Biochemist: The target is a predicted thioesterase from Gammaproteobacteria.

Target sequence: MTYVDAISWDMLNPFIMPIKVLEPHTDRLGHTNNTTYLNWMEEVSWRHIDPLGMSWAAHEKLGKAMAITRTEVDYLAASHADDELYIGTWITACDGRLQSSRHFQIFRPADGKTIVRANSHYACIDMKSGKPTRMPKEFVEAHRKAMEAHGLTPAPD

Starting minibinder: DDLDIEIRRDGNTISIYVRRDDGDWVLIFTMYVDDDLFPIIVVKNDGLIARARVYEDDDGDIKVEVTATDDDGKRERKEIRLN

Co-folded model of the target and the binder:
Amino acid sequence: MTYVDAISWDMLNPFIMPIKVLEPHTDRLGHTNNTTYLNWMEEVSWRHIDPLGMSWAAHEKLGKAMAITRTEVDYLAASHADDELYIGTWITACDGRLQSSRHFQIFRPADGKTIVRANSHYACIDMKSGKPTRMPKEFVEAHRKAMEAHGLTPAPD
Amino acid sequence: DDLDIEIRRDGNTISIYVRRDDGDWVLIFTMYVDDDLFPIIVVKNDGLIARARVYEDDDGDIKVEVTATDDDGKRERKEIRLN
């Protein structure tokens, strides 16, 4: 298998999760279902924030979560069963109070193609009421750590 | 003169750092790893390039192999076992 040098991530220092496309991920045309990419985006997001102090246990303790308010997805190329992909993600913005944003890029090293680019936008909510609420310090700190690792500057507290 | 590689593991997450000589460590990327095998991926930061792959050796061990290079052609290699 010949691999292309993949120095084409959108931003510095992505958090990366490997993906293997399996037959159940694909439709009758043999293309990965668009909804499957959304599931991988959710999975990599949890993998990213879990060790930064935003584990599920931390969410339960604090009673707060970052809820998606909008996602924009560009489906740029098809992928197929047996494709080996990487999904990279970055926390790209955080206002230190209520809102944050995340970027995603799904990349196929074998041919150097970006399969998907996406952005998600979040607001902090109270898990009991579902209403917007201020981020706890723990969420702000997790976003700060992620953004600093990406070489980005988060908003001050 | 040489490059150093640090592969820091925290559960199922690894972070790949590279430094020049006795300079500061530069984080190149962080990766979630499991039992799946993956081809070489290349990430560049600050003139440093890290190439990583997840593979299974002849003994059945799952490993992450990292090769780092810089703009001057210096190279270094390191690997860790995942299982």

Structural biologist: Every structure and every effect on binding here is computed by a predictive model, not measured.

Biochemist: Binder Phe29, in the third strand, rests against target Pro14 and Ile16. Would you expect Phe29 to Leu to destabilise the complex?

Structural biologist: Yes, the complex is likely destabilised, and no reliable binding arrangement emerges. Leucine is still hydrophobic, but probably covers that patch less well than a flat ring.

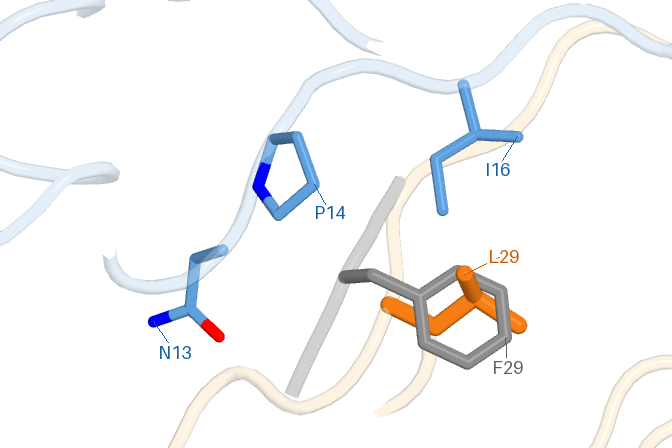
Phe29 to Leu near target Asn13, Pro14 and Ile16, with the old side chain gray, the new one orange and target residues blue. Here and below, any dashes link polar atoms that lie close in one sampled model; the text follows the consensus of the predictions, so the two can differ.

Biochemist: Binder Lys44, in the fourth strand, grazes target Leu12. Imagine changing only Lys44 to Tyr. How would affinity compare?

Structural biologist: Predicted affinity is lower, and the binder's placement becomes uncertain. So light a contact doesn't explain the loss. The starting design remains the incumbent, our best so far.

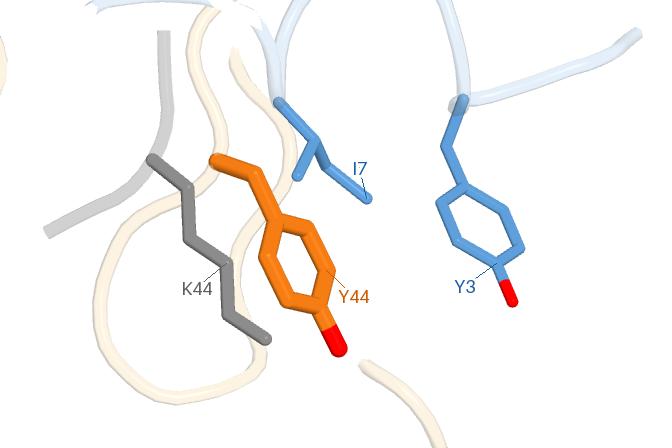
Lys44 to Tyr, with target Tyr3 and Ile7.

Biochemist: Binder Arg51, in the fifth strand, just reaches target Asp5. Does Arg51 to His outperform the incumbent?

Structural biologist: No, it is predicted to underperform badly, with no dependable pose. Histidine is shorter and mostly neutral, so an attraction to the aspartate may be lost, though that is speculative.

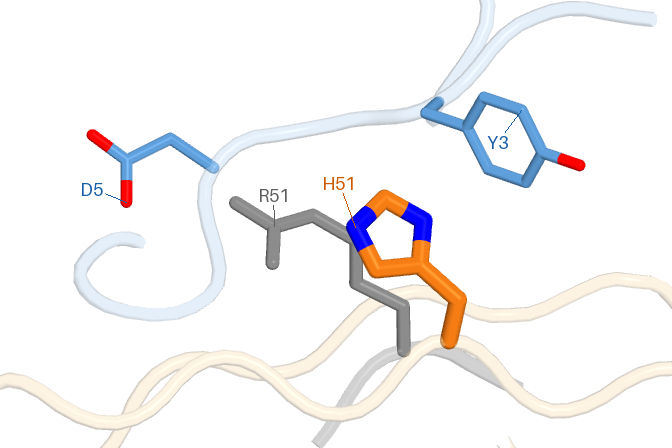
Arg51 to His, with target Tyr3 and Asp5.

Biochemist: Binder Ile40, in the fourth strand, brushes target Pro109. What consequence does Ile40 to Thr have?

Structural biologist: Predicted binding becomes stronger, making this the incumbent. Thr40 hydrogen-bonds through its backbone to target Tyr86. Binder Thr13 gains contact with target Phe15, and binder Leu37 and Pro39 with target Pro18. Meanwhile, binder Phe38 leaves target Pro18 and Tyr86, and Pro39 leaves target Glu84. A smaller, polar residue may let the adjoining loop settle differently.

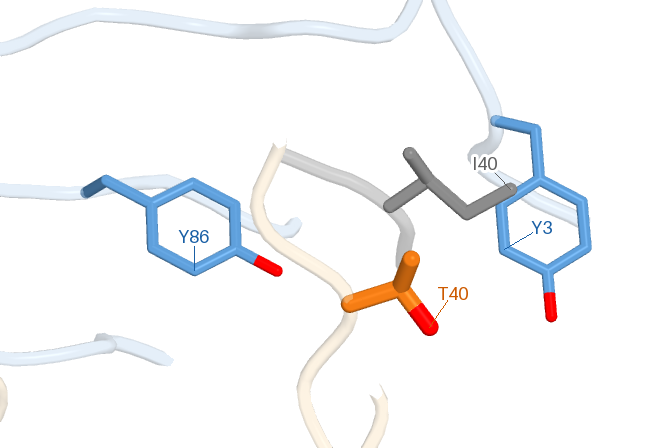
Ile40 to Thr, with target Tyr3 and Tyr86.

Biochemist: Binder Tyr32, in the third strand, lies against target Phe15, Met17 and Arg47, hydrogen-bonds to Arg47, and pairs backbones with target Ile16. With Tyr32 to Asn, does the binder hold on as well?

Structural biologist: No, it is predicted to hold on far less well, and cannot be placed reliably. Asparagine can hydrogen-bond, but probably lacks the reach and surface to replace the ring.

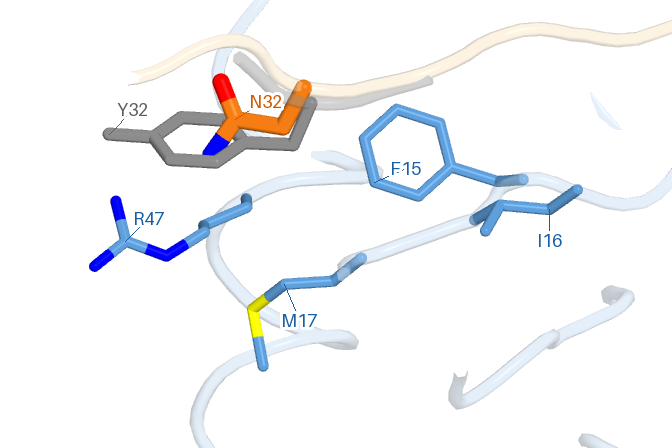
Tyr32 to Asn, laid onto the earlier design's pose, with target Phe15, Ile16, Met17 and Arg47.

Biochemist: Binder Met31 lightly touches target Ile16 and Pro18, while binder Pro39, in a loop, sits against target Pro18 and Tyr86. Would Met31 to Lys with Pro39 to Arg destabilise the complex?

Structural biologist: Yes, it is likely much less stable, and no convincing pose appears. Both mutations put charge beside largely nonpolar groups, and losing proline may loosen the loop. Either could be responsible.

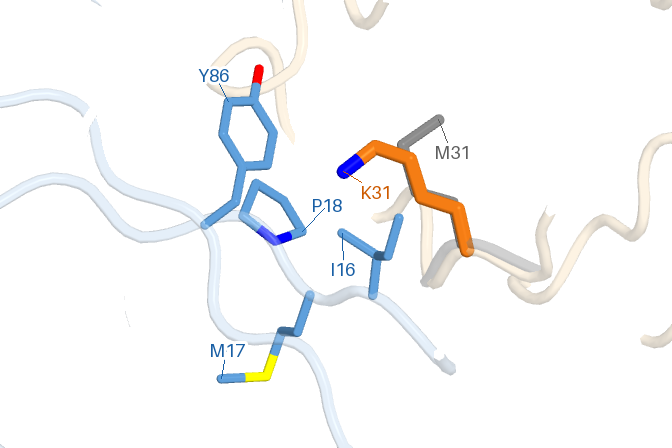
Met31 to Lys, with target Ile16, Met17, Pro18 and Tyr86.

Biochemist: Return to binder Tyr32, with its packing on target Phe15, Met17 and Arg47 and its hydrogen bonds. Imagine Tyr32 to Asp. How would affinity compare?

Structural biologist: Predicted affinity is far lower, with the pose unresolved. Aspartate could in principle pair with arginine, but like asparagine it probably leaves too much of the ring's space empty.

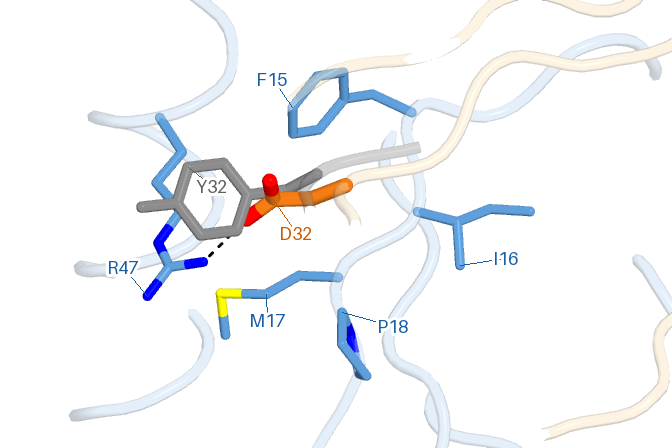
Tyr32 to Asp, with target Phe15, Ile16, Met17, Pro18 and Arg47.

Biochemist: Binder Ile28 skims target Asn13 and Pro14, and binder Arg51 now lies against target Tyr3. Does Ile28 to His with Arg51 to Val outperform the incumbent?

Structural biologist: No, it is predicted to fall far behind, without a trustworthy pose. Histidine favors strands less than isoleucine, and valine lacks arginine's reach and charge, but their effects cannot be separated.

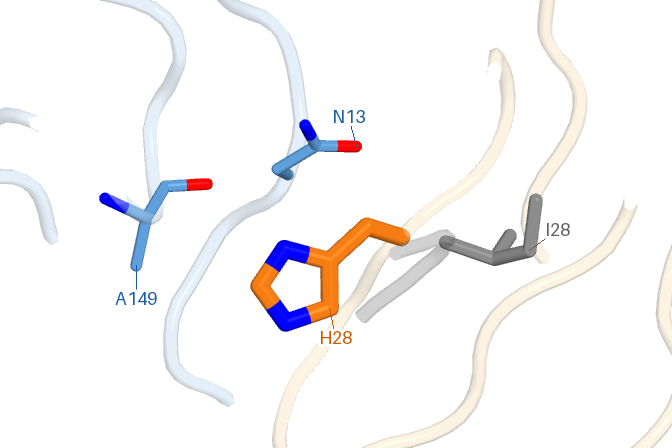
Ile28 to His, with target Asn13 and Ala149.

Biochemist: Binder Phe29 still covers target Pro14 and Ile16. What does Phe29 to Arg do to binding?

Structural biologist: Predicted binding becomes much weaker, and the docking is uncertain. A flexible, charged side chain seems a poor substitute for a ring on this nonpolar patch.

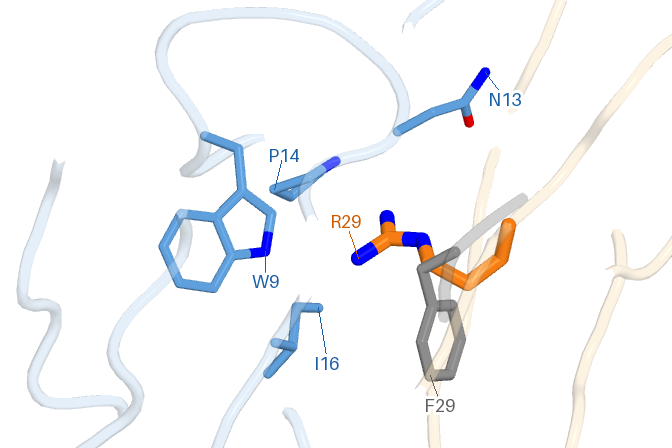
Phe29 to Arg, with target Trp9, Asn13, Pro14 and Ile16.

Biochemist: Binder Leu27, in the third strand, contacts target Asn13 and Ala149, and its backbone hydrogen-bonds to that asparagine. With Leu27 to Ser, does the binder hold on as well?

Structural biologist: Yes, even better in the prediction, so it becomes the incumbent. Ser27 gives up the packing but hydrogen-bonds to target Asn13. That asparagine also gains a bond to the backbone of binder Phe29, while losing one to binder Asn45. A polar neighbor may suit it better than leucine.

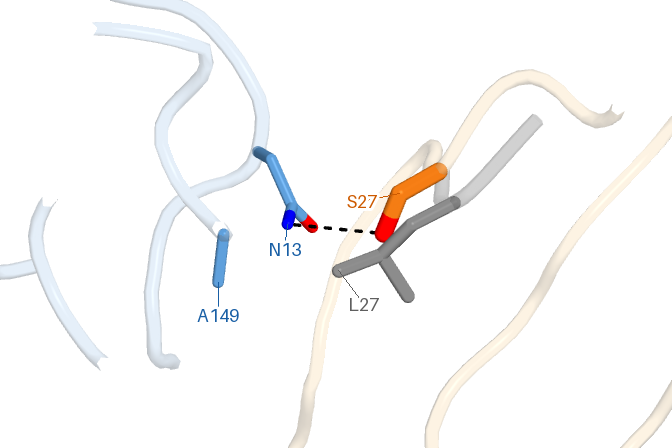
Leu27 to Ser, with target Asn13 and Ala149.

Biochemist: In this incumbent, binder Tyr32 keeps its contacts with target Phe15, Ile16, Met17 and Arg47. Would Tyr32 to Asp destabilise this complex?

Structural biologist: Yes, it is likely severely destabilised, again with no reliable placement. The serine at binder position 27 apparently cannot make up for the missing ring.

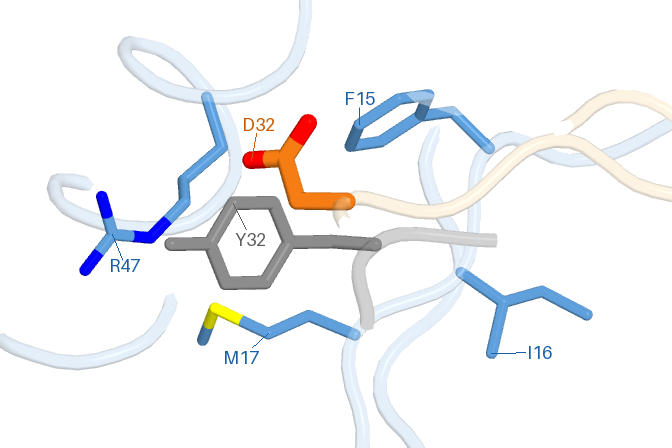
Tyr32 to Asp, laid onto the earlier design's pose, with target Phe15, Ile16, Met17 and Arg47.

Biochemist: Binder Thr13, in the second strand, touches target Phe15, and binder Thr40 has its backbone bond to target Tyr86. Imagine Thr13 to Asn with Thr40 to Ser. How would affinity compare?

Structural biologist: Predicted affinity is higher, and both mutations pass into the new incumbent. Binder Asn13 still touches Phe15, and Ser40 still bonds to Tyr86. These unchanged contacts don't explain the gain, and neither mutation can be credited alone.

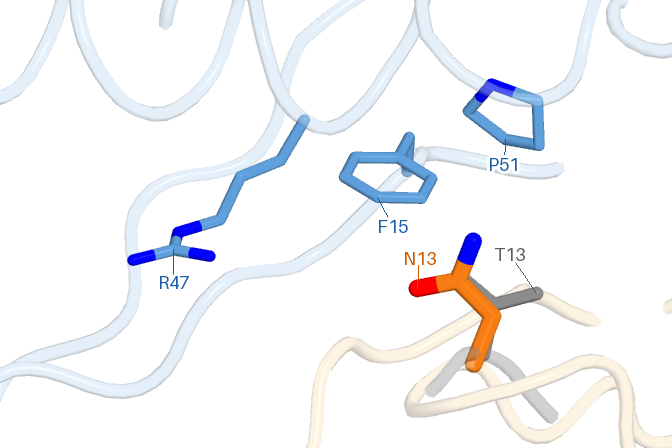
Binder Thr13 to Asn, with target Phe15, Arg47 and Pro51.

Biochemist: Binder Phe29 now combines a backbone bond to target Asn13 with its packing on target Pro14 and Ile16. Does Phe29 to Tyr outperform the incumbent?

Structural biologist: No, it is predicted to do far worse, with no settled pose. Tyrosine adds only a hydroxyl, which suggests that the site lacks either room or a partner for it.

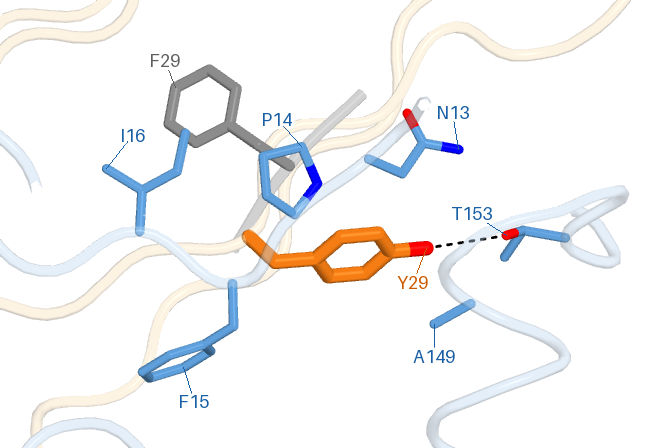
Phe29 to Tyr, with target Asn13, Pro14, Phe15, Ile16, Ala149 and Thr153.

Biochemist: Starting from those same contacts with target Asn13, Pro14 and Ile16, what consequence does Phe29 to Leu have in this incumbent?

Structural biologist: Predicted binding becomes much weaker. Leu29 keeps the backbone bond and touches Ile16, but misses Pro14. Binder Met31 also loses target Ile16 and Pro18. The phenylalanine may therefore both span the patch and help seat the rest of its strand.

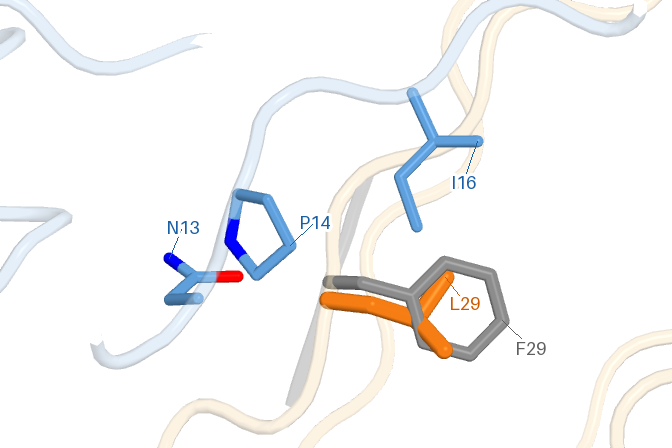
Phe29 to Leu, with target Asn13, Pro14 and Ile16.

Biochemist: Binder Phe29 has those contacts, while binder Tyr32 pairs with target Ile16, leans on target Met17 and Arg47, and hydrogen-bonds to Arg47. With Phe29 to Met and Tyr32 to Phe, does the binder hold on as well?

Structural biologist: No, its predicted grip is far weaker. Met29 misses target Pro14, and binder Met31 again loses target Ile16 and Pro18. Phe32 keeps the packing and backbone pairing, but has no hydroxyl to bond with Arg47. The resemblance to Leu29 suggests position 29 contributes, though either mutation could matter.

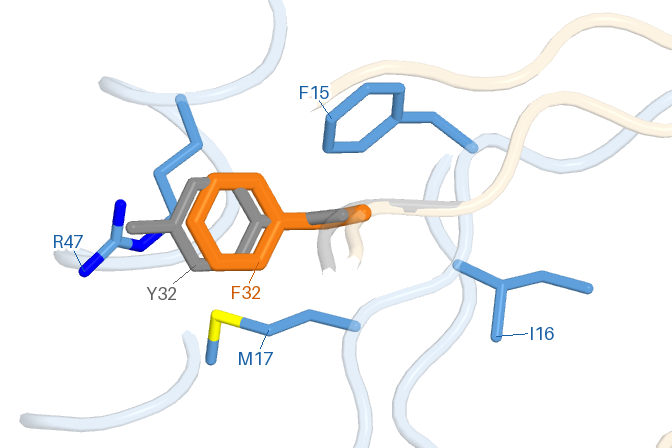
Tyr32 to Phe, with target Phe15, Ile16, Met17 and Arg47.

Biochemist: Binder Thr30 pairs its backbone with target Pro14 and Ile16 and touches target Phe15. Binder Val42 meets target Val4. Would Thr30 to Phe with Val42 to Leu destabilise the complex?

Structural biologist: Yes, the expected loss of stability is large, and the pose is unclear. Both mutations replace compact, beta-branched residues that favor strands with bulkier ones, so either might disturb the fit.

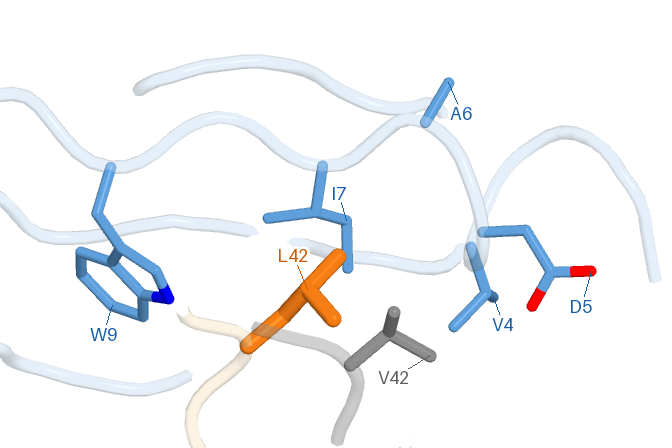
Val42 to Leu, laid onto the earlier design's pose, with target Val4, Asp5, Ala6, Ile7 and Trp9.

Biochemist: Binder Lys44 now makes glancing contact with target Ile7. Imagine Lys44 to Met alone. How would affinity compare?

Structural biologist: Predicted affinity is far lower, even though Met44 packs against target Ala6 and Ile7. The contacts don't account for that. Both methionine and the earlier tyrosine remove a positive charge, which may matter in such an acidic binder.

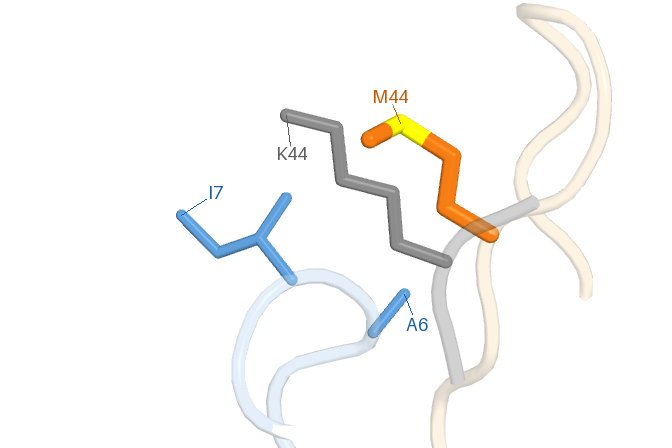
Lys44 to Met, with target Ala6 and Ile7.

Biochemist: In the fourth strand, binder Ile41 contacts target Ile16 and Tyr86, and binder Val43 contacts target Trp9. Does Ile41 to Ala with Val43 to Leu outperform the incumbent?

Structural biologist: No, it is predicted to underperform by a wide margin, with no credible docking. Alanine may leave a gap and leucine may fit poorly against the tryptophan, but the blame cannot be divided.

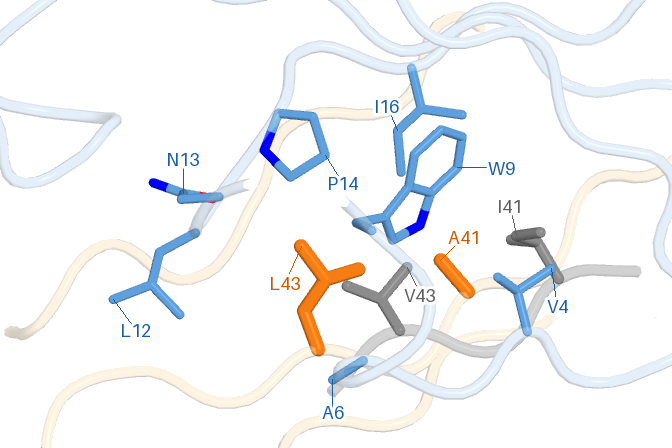
Val43 to Leu and Ile41 to Ala, with target Val4, Ala6, Trp9, Leu12, Asn13, Pro14 and Ile16.

Biochemist: Binder Ser27 hydrogen-bonds to target Asn13. What consequence does Ser27 to Gln have?

Structural biologist: Predicted binding becomes stronger, and this becomes the incumbent. Gln27 hydrogen-bonds to that asparagine and also packs against it. It plausibly combines serine's polarity with some of the surface that leucine offered.

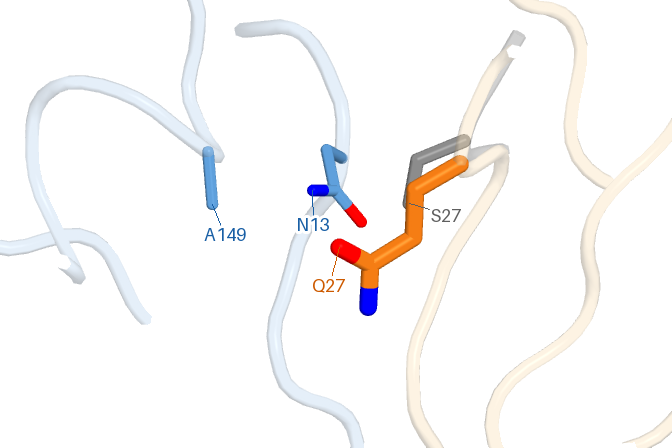
Ser27 to Gln, with target Asn13 and Ala149.

Biochemist: Which design comes out best overall?

Structural biologist: That one, which differs from the start by Thr13 to Asn, Leu27 to Gln and Ile40 to Ser. Its predicted binding is far better than the start's, and its interface is modelled with confidence.

Final sequence: DDLDIEIRRDGNNISIYVRRDDGDWVQIFTMYVDDDLFPSIVVKNDGLIARARVYEDDDGDIKVEVTATDDDGKRERKEIRLN

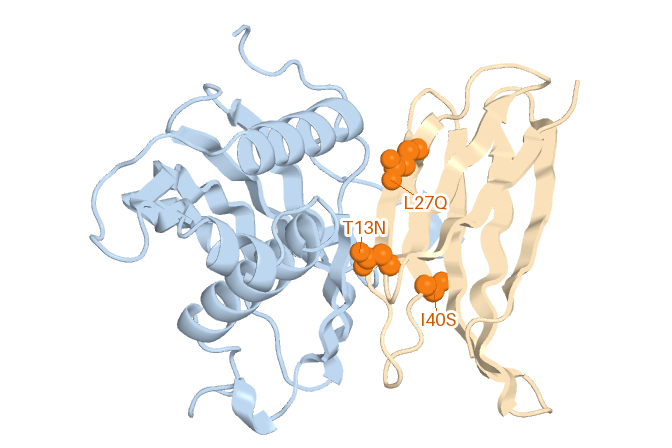
The whole final complex, with the target pale blue, the binder pale orange and side chains that differ from the start as orange spheres.

Biochemist: So what does this target want from a binder?

Structural biologist: The predictions favor a binder strand paired with the target backbone at Pro14 and Ile16, through binder Thr30 and Tyr32. On that strand, they favor phenylalanine at 29 to span Pro14 and Ile16, and tyrosine at 32 to cover target Phe15 and Met17 and bond to Arg47. At binder position 27 they prefer a polar partner for target Asn13, with glutamine the best tried.

Alongside, binder Met31, Leu37 and Pro39 give target Pro18 nonpolar company, and a small polar residue suits binder position 40, whose backbone bonds to target Tyr86. Binder Ile41, Val42 and Val43 supply branched hydrophobic contacts to target Tyr86, Ile7 and Trp9 respectively, though they were only changed in double mutants.

The predictions argue against leucine, arginine or tyrosine at binder position 29, short polar residues at 32, and replacing Lys44 or Arg51, however slight their contacts look.